Scientist: The target is a MaoC-like domain-containing protein from Bacillaceae, and the binder is a 64-residue minibinder. Here are the two starting sequences.

Target: MISFYEEMEIEITEHLVKQYAAVSGDTNPIHLLKAAANQAGFPIQVAHGMLSMAMGAKIISPLLLNGWMLSNYKMTFSSPLFVYDILRLKTEMVTQTNQRISLKAIGENQHRDRVVCGKIEFRNE

Starting binder: MSKAIKIFRLMHRIWEERADRGDETFDFNEFRRELRKLLGATDAEIEALLKFFDEVVKNGVPLR

Predicted structure:
Amino acid sequence: MISFYEEMEIEITEHLVKQYAAVSGDTNPIHLLKAAANQAGFPIQVAHGMLSMAMGAKIISPLLLNGWMLSNYKMTFSSPLFVYDILRLKTEMVTQTNQRISLKAIGENQHRDRVVCGKIEFRNE
Amino acid sequence: MSKAIKIFRLMHRIWEERADRGDETFDFNEFRRELRKLLGATDAEIEALLKFFDEVVKNGVPLR
């Protein structure tokens, strides 16, 4: 019996992006200041790409607490996220045996634009 | 600064440099190997990165 989140969402707030900037040390003004983002060609502050990675890690955290070991975590990024976007991440079980789990993950923004997709694999040996 | 934060920041910097060169794929096992090499990170310290990811996005709302 395997418990994990199948779908999660997070709103990309200015506070979240400022918090990530402090933790990561990446204070590039395109993430923090609208004027800097505009000058770089973005309509509003762009979120750090690693936020999609962090959401993927959160959605699988129950498996890690139930003794599964992460054997592969691979994500491909397709579109930027912006402040005030909503990221919705879904996972689907592809393969489950007593020794291995393979999940497919797909993340989209509120306009159904693909932001991220990937595969997450676990072992219990 | 704790070692866990240093490990996280190095991983973030390596990813950003690759993304700047057009790399679109993050592969955690590749970064795990580099973190061991560059910082002497243990398996336990690298696994603690998932805790920092969880703290970063604790506002996430499960839908199912």
């Amino acid at each position: 019996m395997i418990s994990f989140y199948e779908e999660m969402e997070i709103e990309i707030t200015e506070h979240l992006v400022k918090q990530y900037a402090a933790v990561s040390g990446d204070t590039n003004p395109i993430h923090l200041l609208k004027a800097a983002a505009n000058q770089a060609g973005f309509p509003i502050q762009v979120a750090h790409g690693m936020l999609s990675m962090a959401m993927g890690a959160k959605i699988i955290s129950p498996l890690l607490l139930n003794g599964w070991m992460l054997s592969n975590y691979k994500m491909t990024f397709s579109s930027p996220l912006f402040v005030y976007d909503i990221l919705r991440l879904k996972t689907e079980m592809v393969t489950q045996t007593n020794q291995r789990i393979s999940l497919k993950a797909i993340g989209e923004n509120q306009h159904r634009d693909r932001v991220v997709c990937g595969k997450i694999e676990f072992r219990n040996e | 600064m704790s070692k866990a934060i240093k490990i996280f920041r190095l991983m973030h910097r390596i990813w950003e440099e690759r993304a700047d060169r057009g790399d679109e794929t993050f592969d955690f096992n590749e970064f795990r190997r580099e973190l061991r090499k560059l910082l002497g990170a243990t398996d336990a310290e690298i696994e603690a990165l998932l805790k920092f990811f969880d703290e970063v996005v604790k506002n996430g709302v499960p839908l199912r």

Nobody has measured binding here; every structure and every effect we discuss comes out of a structure prediction model. How does the starting design sit?

Colleague: In the model, three binder helices and one short strand cover a mostly greasy surface. On helix 1, the binder's Phe8, Arg9 and His12 meet the target around Tyr20 to Asp26, while Trp15 rests on the target's Met50 and Phe77. The binder's strand, Thr25 to Asp27, runs beside the target's strand, with Phe26 reaching Met50, Met53, Tyr73 and Phe77. Phe28 follows, against Leu70 and Tyr73. Helix 3 brings Leu50, Phe53 and Val57 to the target's helices, and Asp54 forms a salt bridge with the target's Lys58. One awkward spot is the binder's Glu16, close to the target's Asp26, which is also negative.

Scientist: The first round makes three swaps: arginine 9 to phenylalanine on helix 1, phenylalanine 26 to isoleucine on the strand, and leucine 63 to asparagine in the tail. What happens?

Colleague: The predicted effect is negative, so the starting design remains the parent. The model doesn't settle on a reliable pose, so new contacts can't be read. In the parent, Arg9's side chain hydrogen-bonds to the backbone of the target's Ala22 and Val23. Phenylalanine's side chain can't do that, which may be part of the cost, but the three swaps can't be separated.

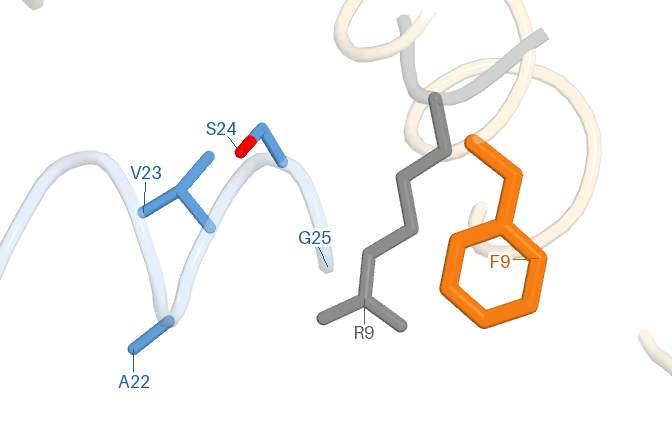
Arginine 9 to phenylalanine, laid onto the earlier design's pose, near the target's Ala22, Val23, Ser24 and Gly25; the old side chain is gray, the new one orange and the target's residues blue. The close-ups each come from a single predicted structure, whose polar contacts are dashed; a bond that most other predictions lack is treated as absent in the text.

Scientist: Now two swaps on helix 3: leucine 50 to isoleucine and valine 57 to arginine. Does the parent change?

Colleague: No, the predicted effect is negative. Again there is no dependable pose. In the parent, Val57 nestles against the target's Ile10, Ala54, Met55 and Lys58, and Leu50 touches Leu64. Arginine would bring a positive charge close to the positive Lys58, a likely problem, though isoleucine 50 came along with it.

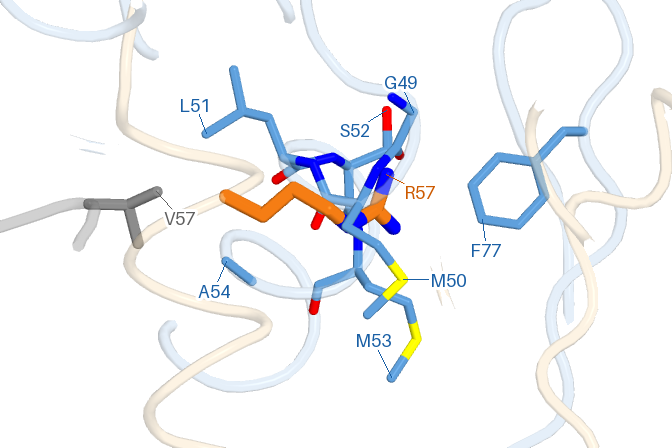
Valine 57 to arginine, laid onto the earlier design's pose, with the target's Gly49, Met50, Leu51, Ser52, Met53, Ala54 and Phe77.

Scientist: The next round swaps phenylalanine 8 to isoleucine on helix 1, glutamate 24 to leucine in the loop before the strand, and lysine 58 to leucine at the end of helix 3. How does that trio fare?

Colleague: The predicted effect is positive, and all three swaps carry forward into a new parent. Ile8 keeps the target's Val23 but gives up Tyr20 and Ser24. Leu24 holds the backbone pairing with Phe77 and adds side-chain contact with it. The binder's Lys58 sat near the target's own Lys58; Leu58 instead grazes Leu16 and Gln19. Removing that like-charge pair probably helps, though the trio's shares aren't isolated.

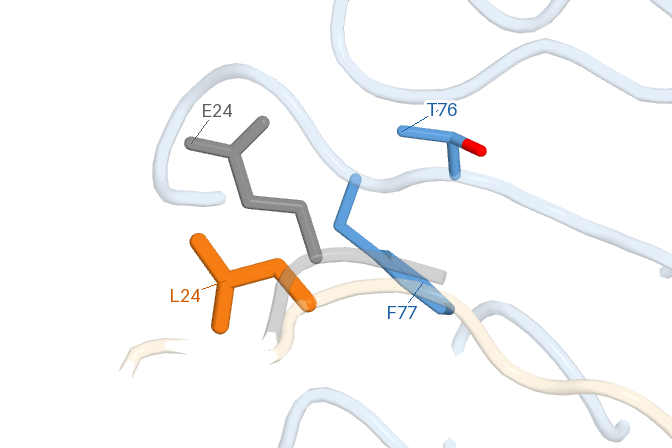
Glutamate 24 to leucine, beside the target's Thr76 and Phe77.

Scientist: On that parent, take phenylalanine 26 to arginine on the strand and phenylalanine 28 to leucine at the start of helix 2. What does the model say?

Colleague: The predicted effect is strongly negative; the parent stands. Phe26 had been lying against the target's Met50, Met53 and Tyr73. Arg26 keeps Met53 and reaches Phe77, but loses Met50 and Tyr73. Leu28 retains its contacts with Leu70 and Tyr73, and both positions keep their backbone pairing. A plausible reason is that a charged side chain fits poorly among these greasy neighbors, although the loss of Phe28's ring could matter too.

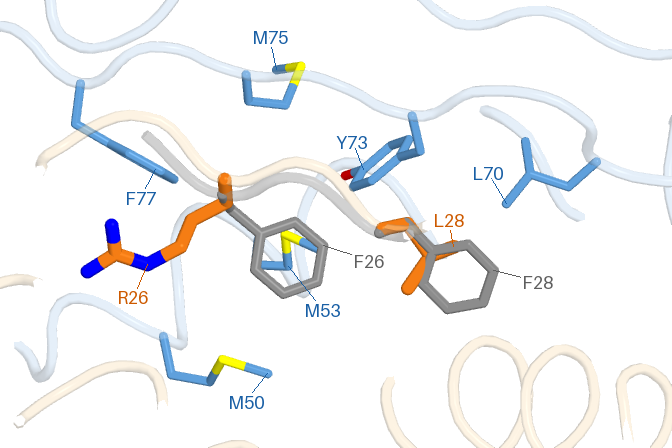
Phenylalanine 26 to arginine and phenylalanine 28 to leucine, near the target's Met50, Met53, Leu70, Tyr73, Met75 and Phe77.

Scientist: Another round touches the strand, with phenylalanine 26 to threonine and aspartate 27 to asparagine, plus phenylalanine 53 to serine on helix 3. Where does it land?

Colleague: It lands far below the parent: the predicted effect is strongly negative, and nothing is kept. The pose is too uncertain to read. The parent has Phe26 on Met50, Met53 and Tyr73, Asp27 alongside the target's Lys74, and Phe53 on Ala54. Threonine and serine are much smaller than phenylalanine, so lost greasy contact is the likeliest reason, with no way to divide it between them.

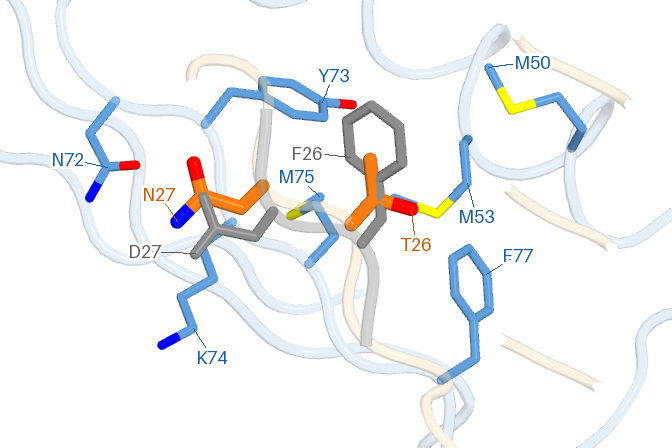
Phenylalanine 26 to threonine and aspartate 27 to asparagine, with the target's Met50, Met53, Asn72, Tyr73, Lys74, Met75 and Phe77.

Scientist: Next come leucine 24 to isoleucine in the loop, and glutamate 47 to methionine and valine 57 to aspartate on helix 3. Better or worse?

Colleague: Worse: the predicted effect is negative, and the parent is unchanged. Ile24 keeps its backbone pairing with the target's Phe77 but moves its side chain to Thr76. Met47 gains contact with Leu70. Val57, which touched Tyr20 and Val23, becomes an aspartate that only grazes Leu16 and Gln19. Putting a charge where a greasy side chain sat is a reasonable suspect, not an isolated one.

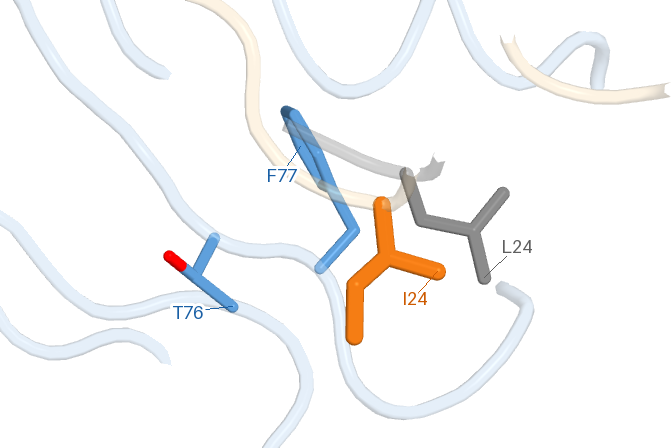
Leucine 24 to isoleucine, beside the target's Thr76 and Phe77.

Scientist: What if phenylalanine 26 goes to leucine on the strand, while on helix 3 glutamate 47 goes to aspartate and leucine 50 to glutamine?

Colleague: The predicted effect is close to nil, so the parent stays. Leu26 still covers the target's Met50 and Met53 and keeps the backbone pairing with Met75, losing only Tyr73. Asp47 remains at the fringe, and Gln50 rests on Leu64. Leucine is still greasy, which may be why this round costs so little, but the other swaps could be masking a loss.

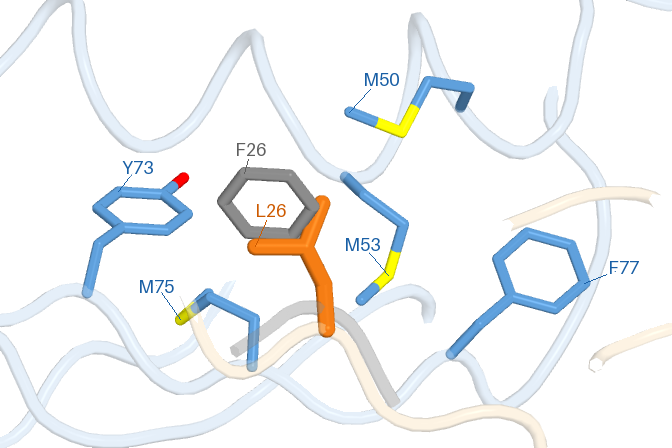
Phenylalanine 26 to leucine, near the target's Met50, Met53, Tyr73, Met75 and Phe77.

Scientist: This round swaps leucine 24 to glutamate and leucine 58 to lysine, which puts back the starting residues at both positions. How does it compare?

Colleague: The predicted effect is negative, and both leucines stay in the parent. Glu24 keeps the backbone pairing with the target's Phe77 but loses the side-chain contact. Lys58 returns to the neighborhood of the target's Lys58, where like charges probably repel. So at least one of these two leucines seems to contribute to the earlier gain, even with isoleucine 8 in place.

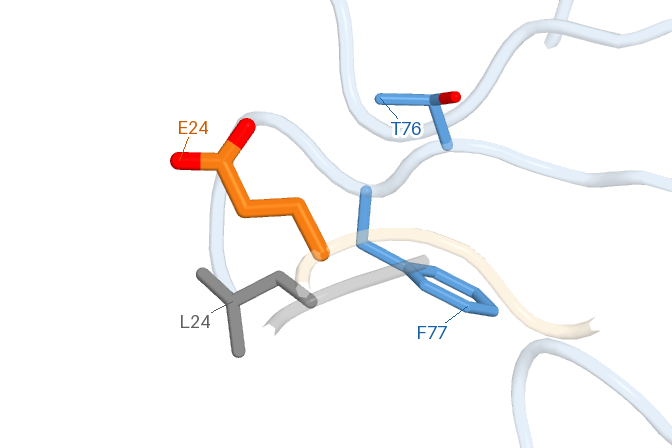
Leucine 24 to glutamate, beside the target's Thr76 and Phe77.

Scientist: Phenylalanine 26 to isoleucine comes back, this time with aspartate 54 to glutamate on helix 3. Does the new company change things?

Colleague: The predicted effect is negative once more, and the parent holds. Yet the contacts look healthy. Ile26 keeps Met50, Met53 and the backbone pairing with Met75, trading the target's Tyr73 for Phe77. Glu54 keeps the salt bridge with Lys58. The contacts simply don't explain the drop.

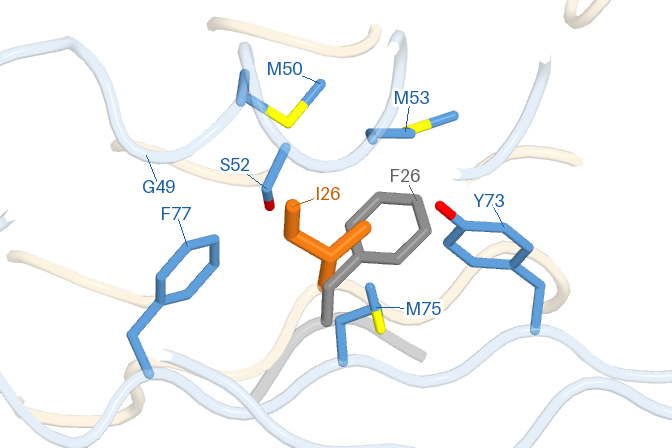
Phenylalanine 26 to isoleucine, near the target's Gly49, Met50, Ser52, Met53, Tyr73, Met75 and Phe77.

Scientist: Two positive side chains go next: arginine 32 to isoleucine on helix 2 and lysine 51 to valine on helix 3. What is the result?

Colleague: Nearly no predicted effect, so neither swap is adopted. Arg32's side chain had a hydrogen bond to the backbone of the target's Leu70; Ile32 finds no lasting partner. Val51 touches Leu64 as well as Leu65, where Lys51 had only Leu65. Greasy contact gained at 51 may offset the bond lost at 32.

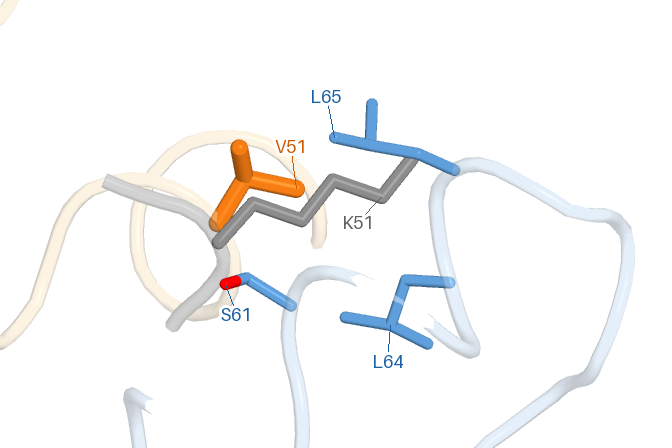
Lysine 51 to valine, near the target's Ser61, Leu64 and Leu65.

Scientist: Now glutamate 16 to aspartate on helix 1, phenylalanine 28 to tyrosine on helix 2, and phenylalanine 53 to asparagine on helix 3. What does that combination do?

Colleague: The predicted effect is strongly negative, and the parent remains. No trustworthy pose emerges. Asp16 would still be negative near the target's Asp26, so that clash of charges isn't relieved. Asn53 replaces a ring that sat on Ala54 with a small polar group, and Tyr28 adds a hydroxyl where Phe28 met Leu70 and Tyr73. Added polarity at greasy spots is the likely theme, without telling us which swap dominates.

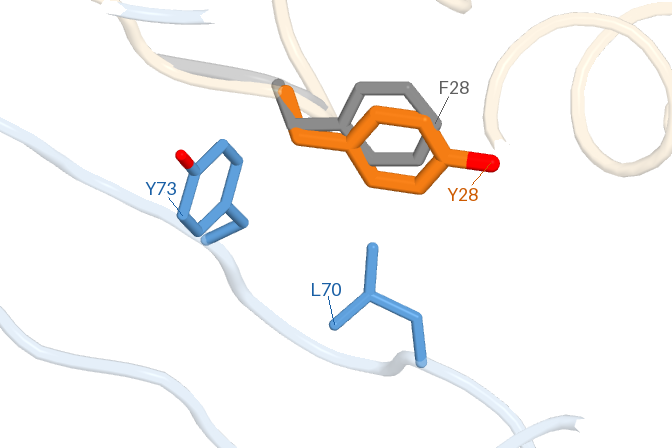
Phenylalanine 28 to tyrosine, beside the target's Leu70 and Tyr73.

Scientist: Try methionine 11 to isoleucine on helix 1 with aspartate 54 to glutamate on helix 3. Any movement?

Colleague: Hardly any; the predicted effect is about neutral, and the parent is kept. Ile11 still leans on the target's Met50, one greasy side chain standing in for another. Glu54 stays beside Lys58 but trades its salt bridge for a hydrogen bond to Ser61. The similar chemistry at both positions fits the flat result.

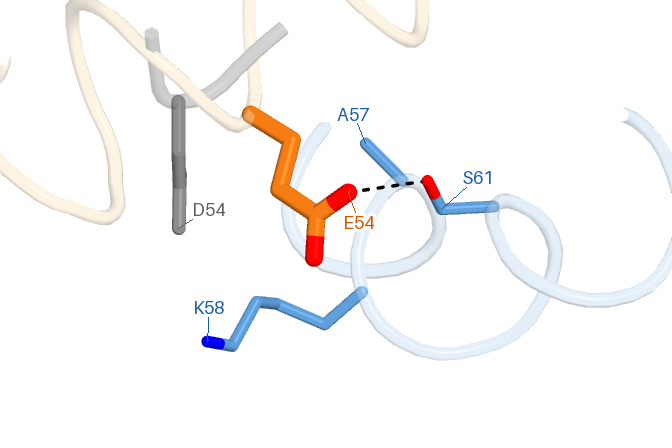
Aspartate 54 to glutamate, near the target's Ala57, Lys58 and Ser61.

Scientist: Leucine 24 to asparagine in the loop is paired here with leucine 50 to isoleucine on helix 3. That isoleucine appeared earlier beside arginine 57. How does it do now?

Colleague: The predicted effect is positive, and both swaps enter a new parent. Leu50 only skimmed the target's helix; Ile50 settles against Ala57, Ile60 and Leu64. Asn24 keeps the backbone pairing with Phe77 while dropping the side-chain contact. The fuller greasy contact at 50 is the likelier source of the gain, though the pair isn't separated. It also suggests that isoleucine 50 wasn't the main fault in the earlier round.

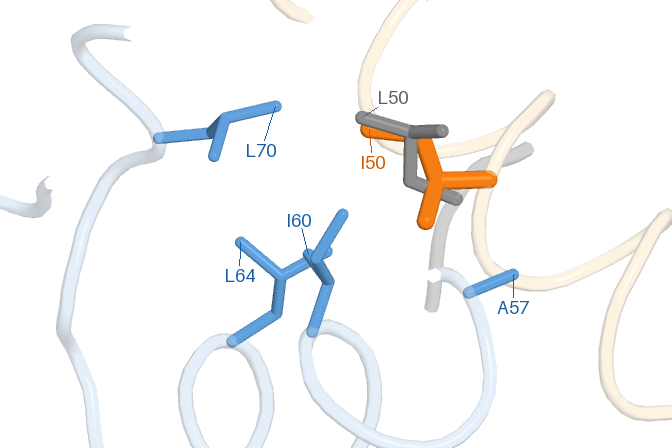
Leucine 50 to isoleucine, near the target's Ala57, Ile60, Leu64 and Leu70.

Scientist: From this parent, helix 3 takes lysine 51 to arginine and aspartate 54 to glutamine. What follows?

Colleague: A negative predicted effect, so the parent is retained. Asp54 now has both a salt bridge with the target's Lys58 and a hydrogen bond to Ser61. Gln54 keeps only the hydrogen bond, since it carries no charge to pair with lysine. Arg51 loses Leu64, and nearby Ile50 loses Ile60 and Leu64. The missing salt bridge is a fair partial reason.

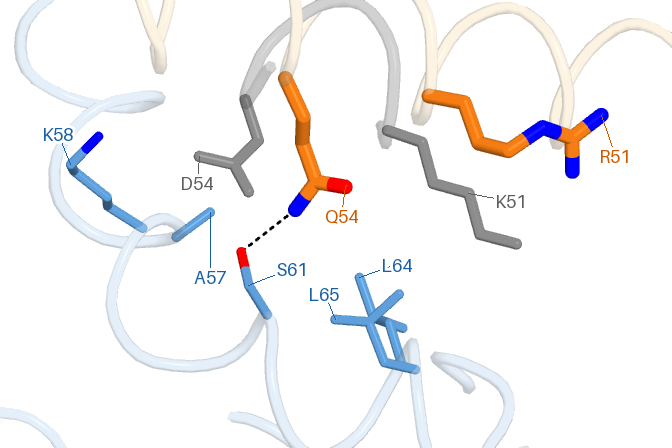
Lysine 51 to arginine and aspartate 54 to glutamine, near the target's Ala57, Lys58, Ser61, Leu64 and Leu65.

Scientist: What about phenylalanine 28 to tryptophan on helix 2, together with aspartate 54 to leucine on helix 3?

Colleague: The predicted effect is strongly negative; the parent survives intact. Trp28 retains Leu70, Tyr73 and its backbone pairing, so its contacts show no fault. Leu54 loses both the salt bridge with the target's Lys58 and the hydrogen bond to Ser61, and merely skims Ala54 and Ala57. An uncharged side chain can't answer that lysine, but the larger ring at 28 may also carry a cost.

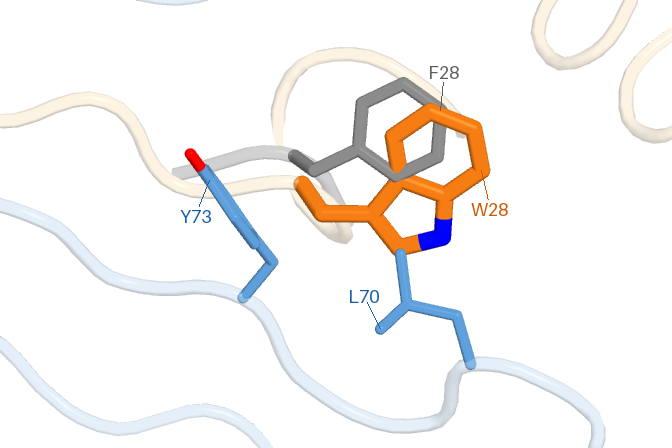
Phenylalanine 28 to tryptophan, beside the target's Leu70 and Tyr73.

Scientist: Next, tryptophan 15 to tyrosine on helix 1 and valine 56 to phenylalanine on helix 3. Is there anything to carry forward?

Colleague: Both swaps, because the predicted effect is positive and this becomes the parent. Tyr15 stays on the target's Met50 and Met53, exchanging Phe77 for Gly49. At 56, the listed bond to Gln19 comes from the binder's backbone and persists, so phenylalanine's side chain has no visible role. Perhaps the smaller ring fits better beside the methionines, but the round doesn't isolate it.

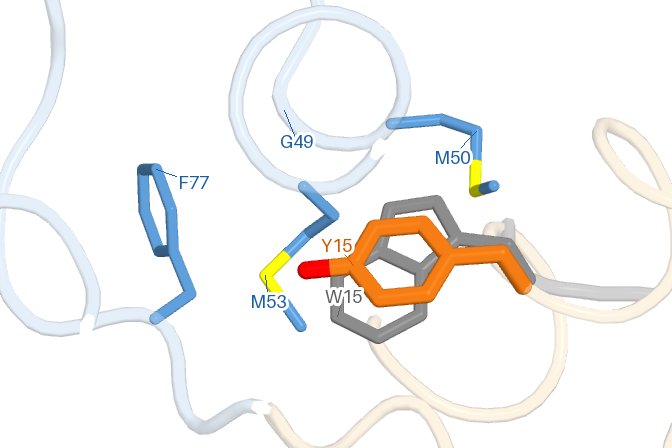
Tryptophan 15 to tyrosine, near the target's Gly49, Met50, Met53 and Phe77.

Scientist: On the updated parent, phenylalanine 31 to glutamine on helix 2 joins aspartate 54 to glutamate on helix 3. What is the verdict?

Colleague: The predicted effect is negative, and the parent keeps both original residues. Phe31 had no steady target contact, and Gln31 just grazes Met50. Glu54 holds on to Ala57, Lys58 and the hydrogen bond to Ser61, but loses the salt bridge. That weaker charge pairing could contribute; elsewhere, His12 also loses the target's His48.

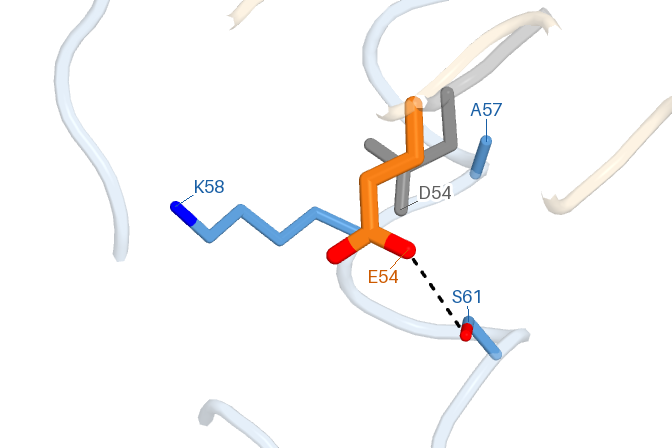
Aspartate 54 to glutamate, in the tyrosine 15 parent, near the target's Ala57, Lys58 and Ser61.

Scientist: This one swaps isoleucine 8 back to phenylalanine on helix 1, with aspartate 54 to glutamate and valine 57 to leucine on helix 3. How does it come out?

Colleague: Far below the parent: the predicted effect is strongly negative. Phe8 regains the target's Tyr20 while keeping Val23 and Ser24, so contact at 8 actually grows. Leu57, however, swaps Tyr20 and Val23 for Leu16, and Glu54 keeps only its hydrogen bond to Ser61. Valine's smaller size may suit position 57 better, but three swaps share this loss.

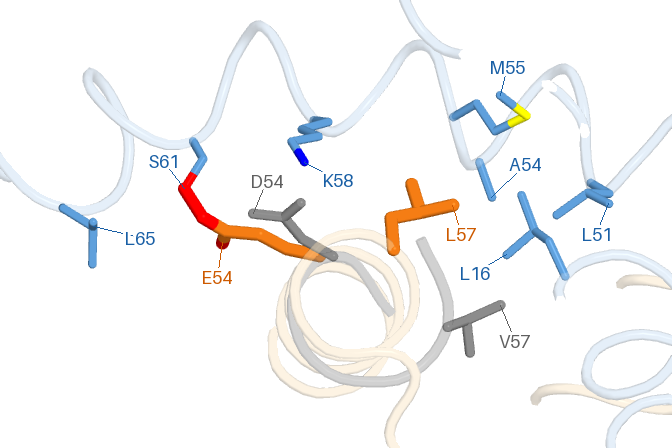
Valine 57 to leucine and aspartate 54 to glutamate, near the target's Leu16, Leu51, Ala54, Met55, Lys58, Ser61 and Leu65.

Scientist: And methionine 11 to alanine on helix 1, again with aspartate 54 to glutamate?

Colleague: The predicted effect is strongly negative, so the parent is untouched. Ala11 grazes the target's Met50 much as Met11 did. Glu54 loses the salt bridge with Lys58 and its contact with Ala57, and both Glu47 and Lys51 lose Leu64. Alanine offers less greasy surface than methionine, which may matter, but these contacts don't fully account for so large a drop.

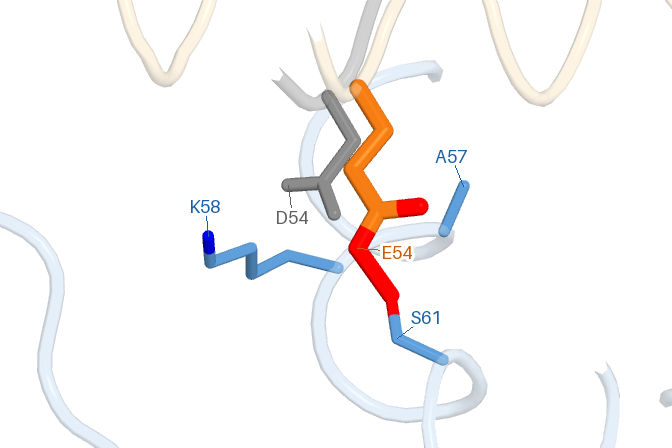
Aspartate 54 to glutamate, in the round with alanine 11, near the target's Ala57, Lys58 and Ser61.

Scientist: So which design stands at the end?

Colleague: The parent with tyrosine 15 and phenylalanine 56 is the overall best. It also carries isoleucine 8, asparagine 24, isoleucine 50 and leucine 58. Against the starting design, the predicted effect is strongly positive, and the model is confident of the interface.

Final binder: MSKAIKIIRLMHRIYEERADRGDNTFDFNEFRRELRKLLGATDAEIEALIKFFDEFVLNGVPLR

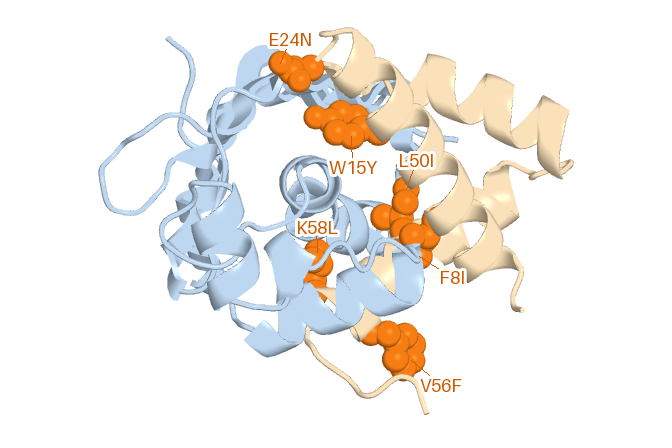
The whole final complex, with the target pale blue, the binder pale orange, and the side chains that differ from the start as orange spheres.

Scientist: What does this target want from a binder, then?

Colleague: The predictions favor greasy side chains where the target is greasy. Phe26 faces Met50 and Tyr73: arginine, threonine and isoleucine all appear in losing rounds, while leucine appears in a neutral one. Phe28 faces Leu70 and Tyr73, and leucine, tyrosine and tryptophan each come with a large loss, always in company. Phe53 belongs on Tyr20 and Ala54; both small polar replacements sit in heavily losing rounds.

Scientist: And the rest of helix 3?

Colleague: Keep valine at 57, against Tyr20 and Val23. Arginine, aspartate and leucine there all belong to losing rounds. Isoleucine 50 looks good against Ala57, Ile60 and Leu64, provided its neighbors cooperate. Leucine 58 is favored over lysine, which would sit near the target's Lys58. Aspartate 54 is the charge to keep, pairing with that same lysine: glutamine and leucine lose, and glutamate ranges from neutral to strongly negative depending on its partners.

Scientist: Helix 1 and the loop?

Colleague: Keep Arg9 and His12 for their polar bonds around Ala22 to Asp26, though arginine 9 was tested only once, in a group. Tyrosine 15 suits the methionines. At 24, the backbone pairing with Phe77 survives every swap with a readable pose, so the side chain has some freedom; asparagine is in the best design. Avoid placing positive charge near Lys58 or polar groups in the greasy patches. Glu16 beside Asp26 remains an unsolved weak point, since aspartate, the only alternative tried, keeps the same charge.